Q: The target is a Stress responsive A/B Barrel Domain protein from Pseudomonadota: MIEHCVFIRFQDDVVPEKCLQLVQAFEDLQGQMDGLVSISAGHNTPFEAKSHGFEYGFIARFTSNKALLAYQADPRHQVLGAALVAHAQGGLDGIFVFDLAHS

The starting nanobody, numbered sequentially, is: QVQLQESGGGLVQAGGSLRLSCAVSGITASERSMYWYRQAPGKQRELVAIIIRSGATYYADSAKGRFTISRDNTKNTVYLQMDNLKPEDTAVYYCNAYRDGQHYWGQGTQVTVSS

The two are predicted to dock like this:
Amino acid sequence: MIEHCVFIRFQDDVVPEKCLQLVQAFEDLQGQMDGLVSISAGHNTPFEAKSHGFEYGFIARFTSNKALLAYQADPRHQVLGAALVAHAQGGLDGIFVFDLAHS
Amino acid sequence: QVQLQESGGGLVQAGGSLRLSCAVSGITASERSMYWYRQAPGKQRELVAIIIRSGATYYADSAKGRFTISRDNTKNTVYLQMDNLKPEDTAVYYCNAYRDGQHYWGQGTQVTVSS
């Protein structure tokens, strides 16, 4: 199992409703790809104030590395990902990715 | 039975506009993402536009600023408004949905843009 964690530091002028819309768009990919178990999108609950500006994101769960790579190459993902980059602070610099492998 | 039927293609001069329609039956278009793809002769089918369940829309770079995907929930119909058409937009345009592990495609509608 791989938890593909994607968190975004959005540009200051992107309103909260748009930030949430952009990450929630990825939830519509659920059920559309082999090996994609689930996608959950949302915002940080800032109990510890340690998010470093990454206040929105999603977690996509995959059965394998192969499934994650196929997701990354899918044009539907690529179009949605380009929209994230366009609204992220500093483009790719505003996107944090962490891939957690576990059993 | 899921069926998708495209219409509205044709011959148009460069700079012109066309509106494509996709009549959807057997599924509800507002309950899932709907897609427009196109395929030029000798090329791979490419994604053009996405409309998700919420109604938000997303576009491939080749379509941004010129094409608009929309949905009429009362008619269960998806549209592609194509403006400022160019010869490189010449292709068969396909409506697409994904349900229960399967892609569903229409038969396609030909768009031909003359210079």

A: Every structure and binding effect here is predicted, and none is measured.

Q: What's the likely effect of Y58M in the binder's CDR2?

A: Likely a large loss in binding. The tyrosine rests against the target's helical residues A25, L80 and A83, while the methionine mutant has no reliable pose. A flexible chain may be a poor substitute for a broad ring on this nonpolar patch.

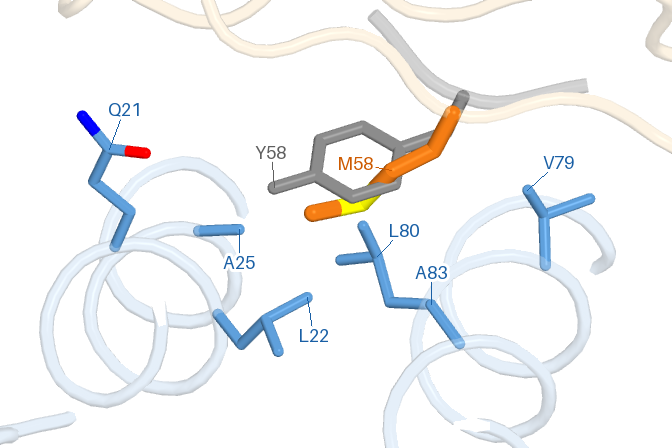
Y58M near target A25, L80 and A83, with the old side chain gray, the new one orange and target residues blue. In every panel, a dashed line is a polar contact in that particular model; the text counts only contacts that most of the models share.

Q: Would the Y58K mutant bind less well than the running best?

A: Yes, much less well, by prediction, and again no dependable pose emerges. Lysine removes the ring and would bring a charge to a greasy surface, probably a costly exchange.

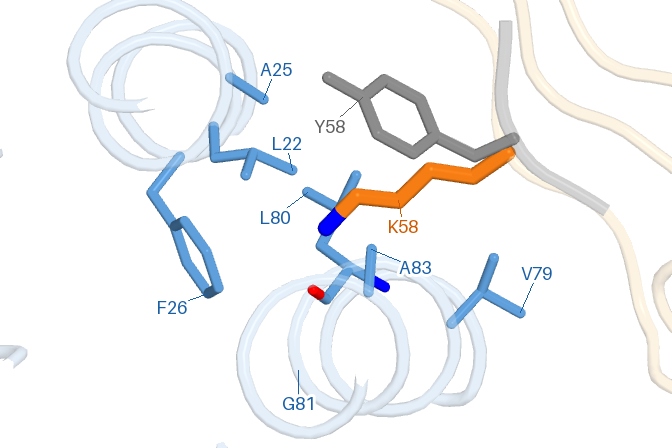
Y58K laid onto the earlier design's pose, near target A25, V79 and L80.

Q: Characterise the effect of Y58F with the CDR3 mutation G101S.

A: Favourable: predicted binding improves, and this becomes the running best. Phenylalanine keeps the contacts with target A25, L80 and A83. Serine grazes target D34, where glycine had no steady partner, and binder Y35 loses its hydrogen bond to target Q32. Shedding a hydroxyl plausibly suits the nonpolar patch, but either mutation could be responsible.

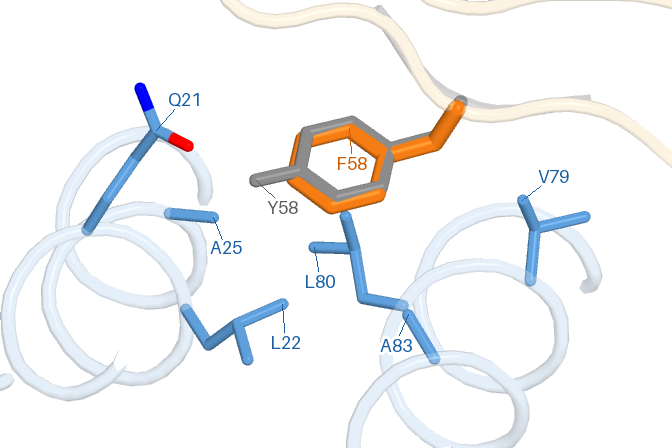
Y58F beside target A25, L80 and A83.

Q: Does Y35H, in CDR1, give better affinity than the running best has?

A: No, poorer predicted affinity. Both rings lie against target R76, so the contacts don't explain the drop. Perhaps the smaller histidine covers the arginine less well.

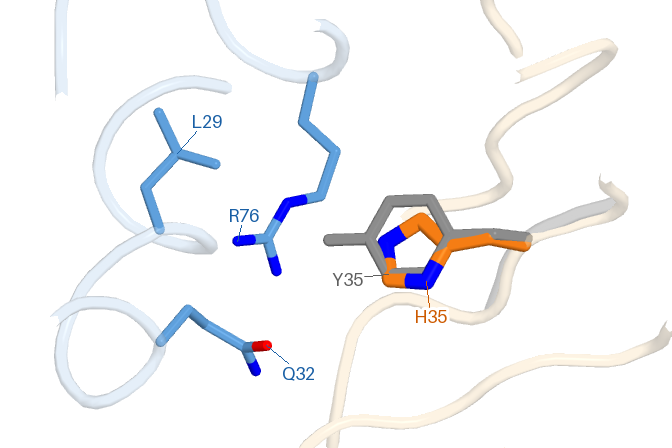
Y35H near target Q32 and R76.

Q: What's the binding verdict on I52H with A56L, both in CDR2?

A: Favourable: stronger predicted binding, and both are carried forward. Histidine keeps isoleucine's contact with target A25 but loses D28. Leucine reaches target L22 as well as Q21, which alanine already touched, and may add useful hydrophobic burial, though the credit can't be divided.

Elsewhere, binder S33 gains contact and a backbone hydrogen bond with target D28, and Y35 regains its bond to Q32. Binder R53 gives up its backbone bond and packing with D28, and I50 leaves target L80.

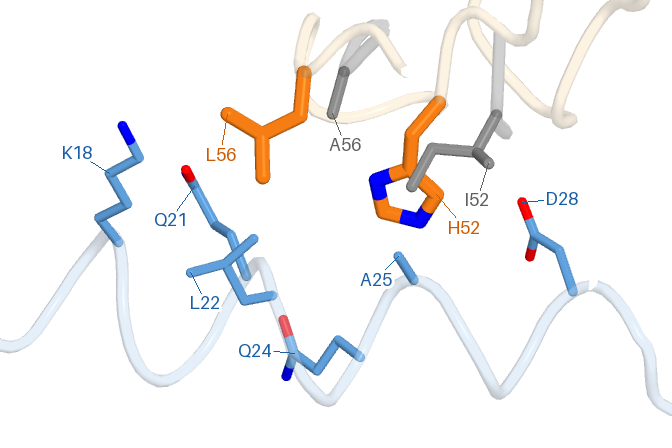
I52H and A56L near target Q21, L22, A25 and D28.

Q: Will Y59F, in CDR2, let the binder engage the target more strongly?

A: No, about as strongly in the model, so tyrosine stays. Either ring only brushes target V79, suggesting the hydroxyl contributes little.

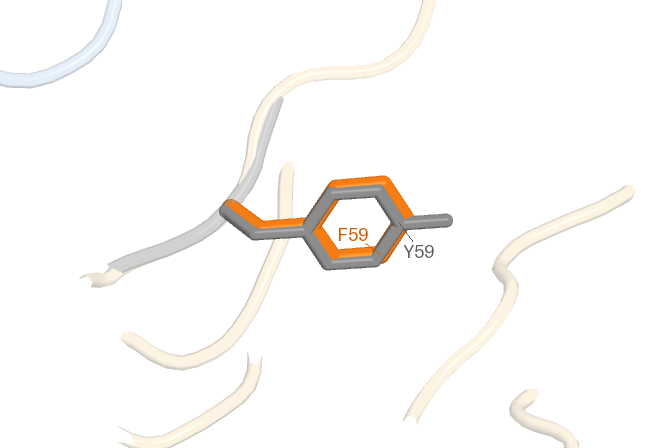
Y59F, with no target residue close enough to be drawn.

Q: What's the likely effect of S33A, in CDR1, with L56A?

A: Likely a large loss in binding. Binder A33 still touches target D28, but serine's hydrogen bonds to it are gone. A56 loses target L22 and scarcely reaches Q21. A polar anchor and a hydrophobic contact vanish together, and either could matter more.

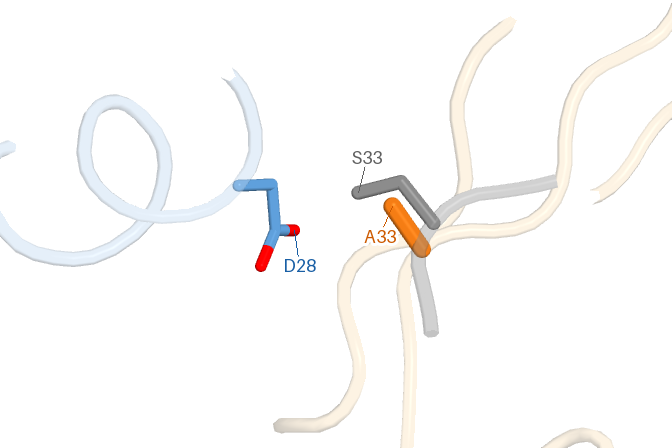
S33A beside target D28.

Q: Would a mutant with S54G in CDR2 and Y98E in CDR3 bind less well than the running best?

A: Yes, it is expected to bind far less well. Glycine replaces serine's packing against target Q21 with a backbone hydrogen bond. Glutamate keeps target Q32 but loses tyrosine's contact with G31 and its hydrogen bond to that backbone. Binder S101 picks up the bond and H52 meets target Q24. The lost ring or a looser CDR2 might outweigh those gains.

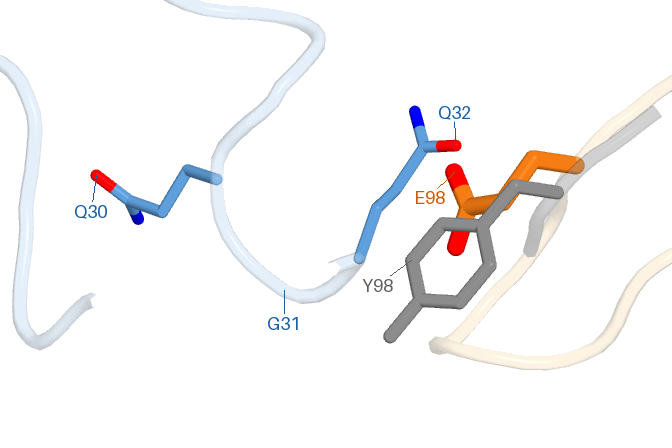
Y98E near target G31 and Q32.

Q: Characterise the effect of Y35R with F58Y.

A: Unfavourable: predicted binding suffers badly, with no trustworthy pose. Binder Y35 had bonded to target Q32 and lain against R76, which another arginine might repel. F58 by now touches target L22, A25, V79, L80 and A83, where a hydroxyl may be unwelcome. The effects can't be separated.

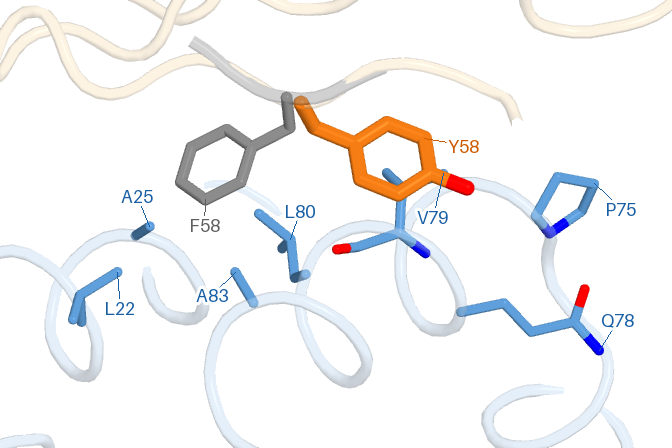
F58Y laid onto the earlier design's pose, near target L22, A25, V79, L80 and A83.

Q: Does Y35K give better affinity than the running best has?

A: No, far poorer predicted affinity, and the model finds no convincing pose. This mutation alone removes the ring that meets target Q32 and R76. Positive charge near R76 may add to the harm, though histidine's drop suggests tyrosine's shape matters too.

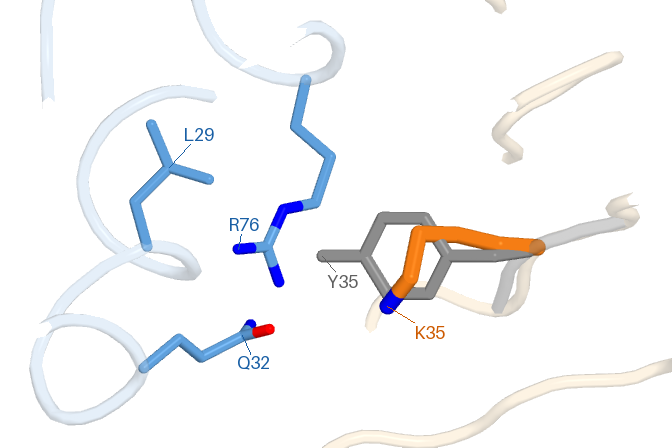
Y35K laid onto the earlier design's pose, near target Q32 and R76.

Q: What's the binding verdict on F58I with Y98E?

A: Unfavourable: much weaker predicted binding. Isoleucine retains only V79 from phenylalanine's target patch. Glutamate keeps target Q32 and forms a salt bridge with R76, but loses G31. Binder Y35 loses its bond to Q32, I50 shifts from target R76 to L80, H52 meets Q24, and S101 bonds to the G31 backbone. A new salt bridge apparently can't make up for removing both rings.

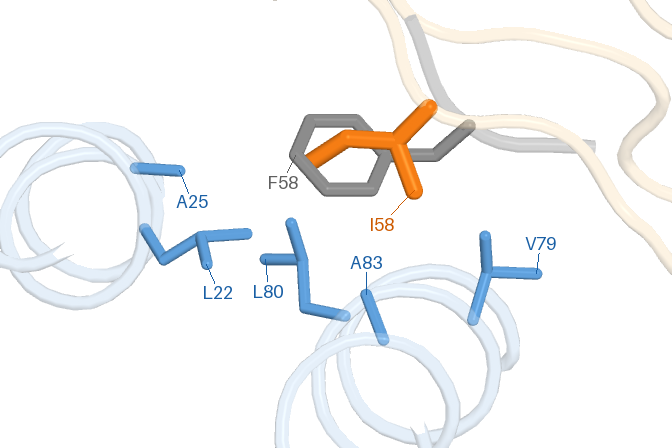
F58I beside target L22, A25, V79, L80 and A83.

Q: Will F58Y with Y59T let the binder engage the target more strongly?

A: No, far less strongly by prediction, with no settled pose. Binder Y59 only skimmed target V79, which casts suspicion on the hydroxyl at 58, although threonine could also disturb the binder's own structure.

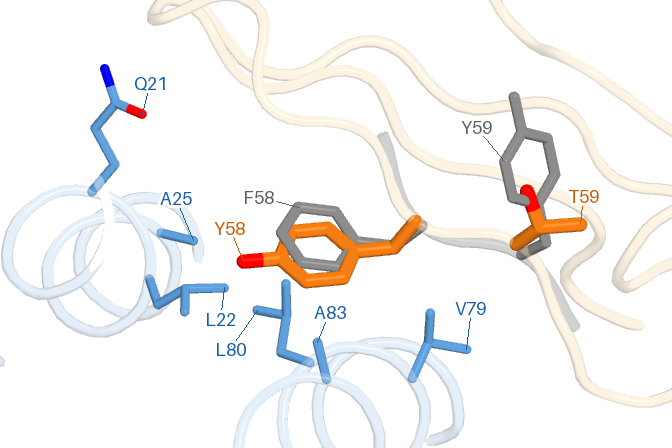
F58Y and Y59T near target A25, V79, L80 and A83.

Q: What's the likely effect of I50L, in CDR2, with F58Y?

A: Likely a large loss in binding, again without a credible pose. Binder I50 sat against target R76 and V79, and leucine's different branching may fit poorly. F58Y is common to these recent losses, but it never appears alone, and the starting design did dock with tyrosine.

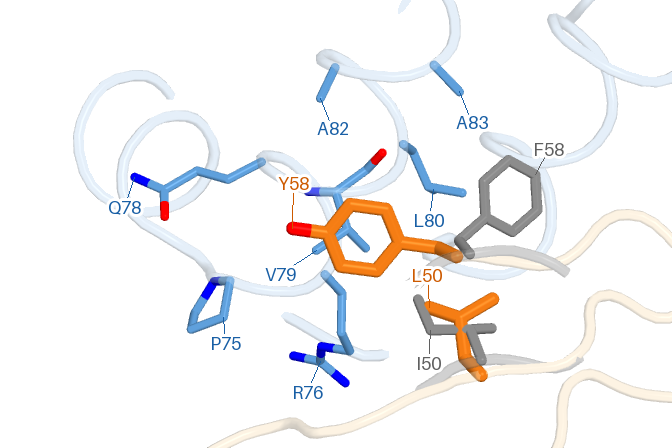
F58Y and I50L laid onto the earlier design's pose, near target R76, V79 and L80.

Q: Would the CDR3 mutant H103K bind less well than the running best?

A: No, it is predicted to bind better, and it becomes the running best. Histidine touched target Q32, whereas lysine has no lasting target contact. Binder Y35 now leans on Q32, Y98 leaves target G31 and hydrogen-bonds to R76, and S101 settles against G31. The benefit seems indirect, perhaps from giving neighbours room.

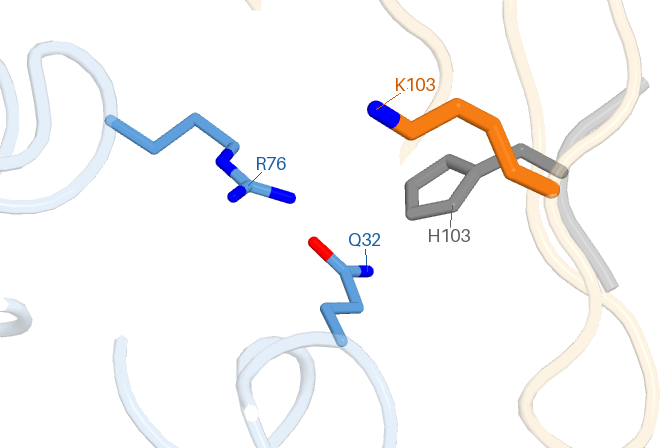
H103K near target Q32 and R76.

Q: Characterise the effect of H52S.

A: Favourable: computed binding improves, and serine is kept. Histidine pressed against target Q24 and A25, while serine only lightly touches A25 and D28. Binder R53 recovers its backbone hydrogen bond to D28, so a small residue may let the loop sit more closely.

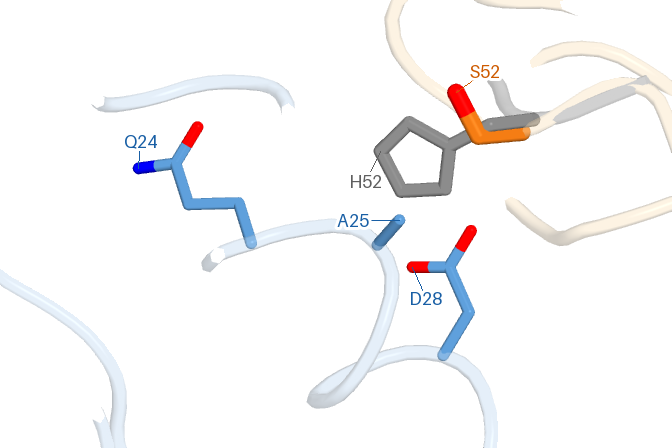
H52S near target Q24, A25 and D28.

Q: Does S54T give better affinity than the running best has?

A: No, about equal predicted affinity, so serine remains. Both side chains rest on target Q21, and the extra methyl seems to add little.

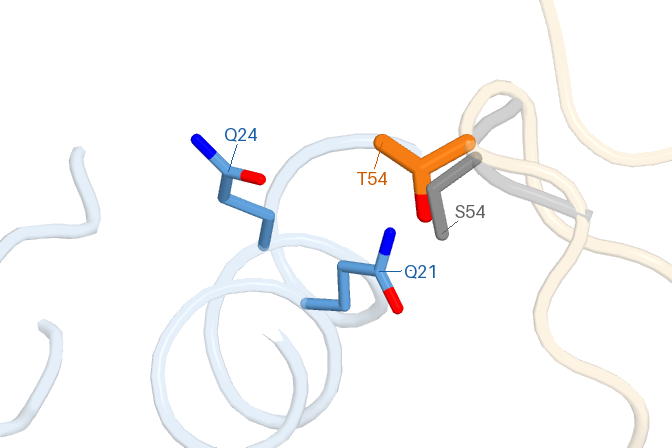
S54T near target Q21 and Q24.

Q: What's the binding verdict on F58Q?

A: Unfavourable: weaker predicted binding. Glutamine holds target V79 and A83 but loses L22, A25 and L80. Binder S54 gains a backbone hydrogen bond to target Q21 and L56 reaches K18, yet these apparently don't replace the ring's nonpolar coverage.

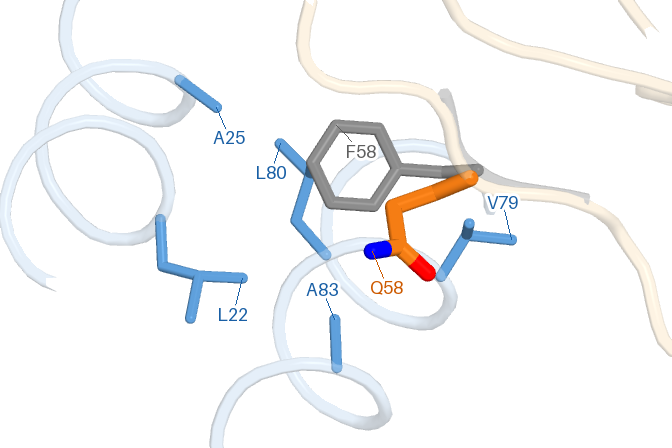
F58Q beside target L22, A25, V79, L80 and A83.

Q: Will Y35I with Y98S let the binder engage the target more strongly?

A: No, much less strongly in the prediction. Isoleucine keeps target R76 but loses Q32. Serine bonds to the backbone of target D28, giving up tyrosine's contact with Q32 and bond to R76. Binder I50 also loses target L80, R53 its backbone bond to D28, and S101 its packing on G31. The smaller side chains probably leave Q32 uncovered, though neither can be blamed alone.

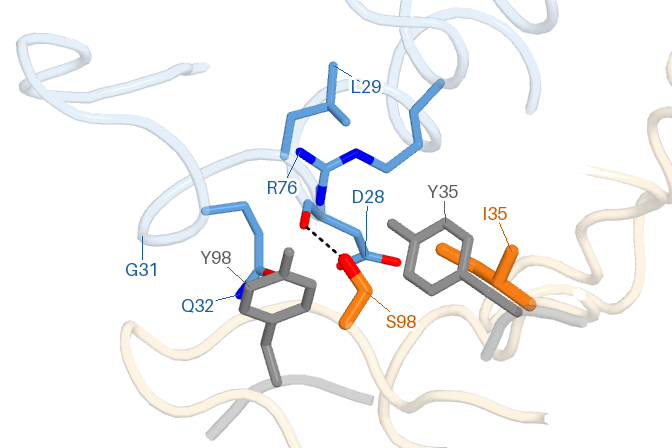
Y98S and Y35I near target D28, Q32 and R76.

Q: What's the likely effect of R53H, in CDR2?

A: Likely no real change in binding, so arginine stays. Its salt bridges to target E27 and D28 disappear, but histidine keeps the packing and backbone bond with D28, adds another hydrogen bond to it and touches Q24. The salt bridges therefore look replaceable.

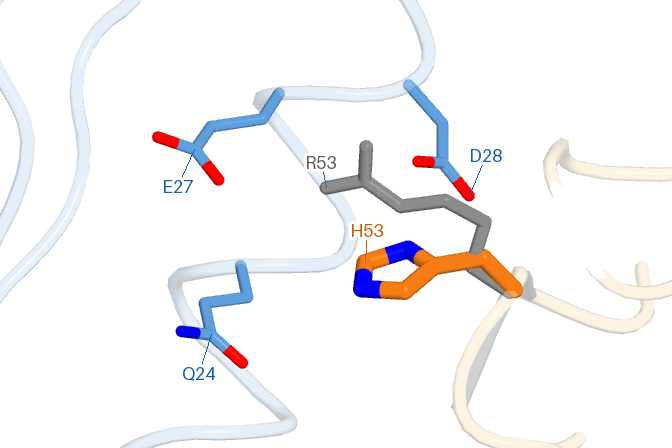
R53H near target Q24, E27 and D28.

Q: Which design comes out best overall?

A: The one carrying I52S, A56L, Y58F, G101S and H103K, which has a confidently modelled interface and is predicted to bind far better than the start: QVQLQESGGGLVQAGGSLRLSCAVSGITASERSMYWYRQAPGKQRELVAIISRSGLTFYADSAKGRFTISRDNTKNTVYLQMDNLKPEDTAVYYCNAYRDSQKYWGQGTQVTVSS

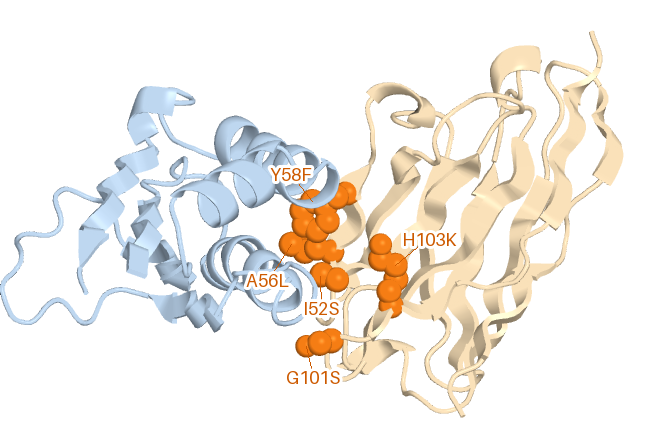
The final complex, with the target pale blue, the binder pale orange and side chains that differ from the start as orange spheres.

Q: What does this target want from a binder?

A: The predictions favour phenylalanine at binder position 58, covering target L22, A25, V79, L80 and A83. Around it, binder L56 meets target Q21 and L22, I50 meets V79 and L80, and framework L47, never varied, meets P75, R76 and V79. They also favour tyrosines at binder 35 and 98, against target Q32 and R76, with S101 beside target G31.

Target D28 appears to want hydrogen bonds, supplied by binder S33 and by arginine or histidine at 53. Small serine is preferred to histidine at 52, and lysine to histidine at 103, while conservative swaps at 54 and 59 make little predicted difference.

The predictions argue against flexible, polar or charged residues at 58 and against histidine or positive charge at 35. On the weaker evidence of paired mutations, they also discourage tyrosine or isoleucine at 58, removing the ring at 98, and trimming 33 and 56 to alanine.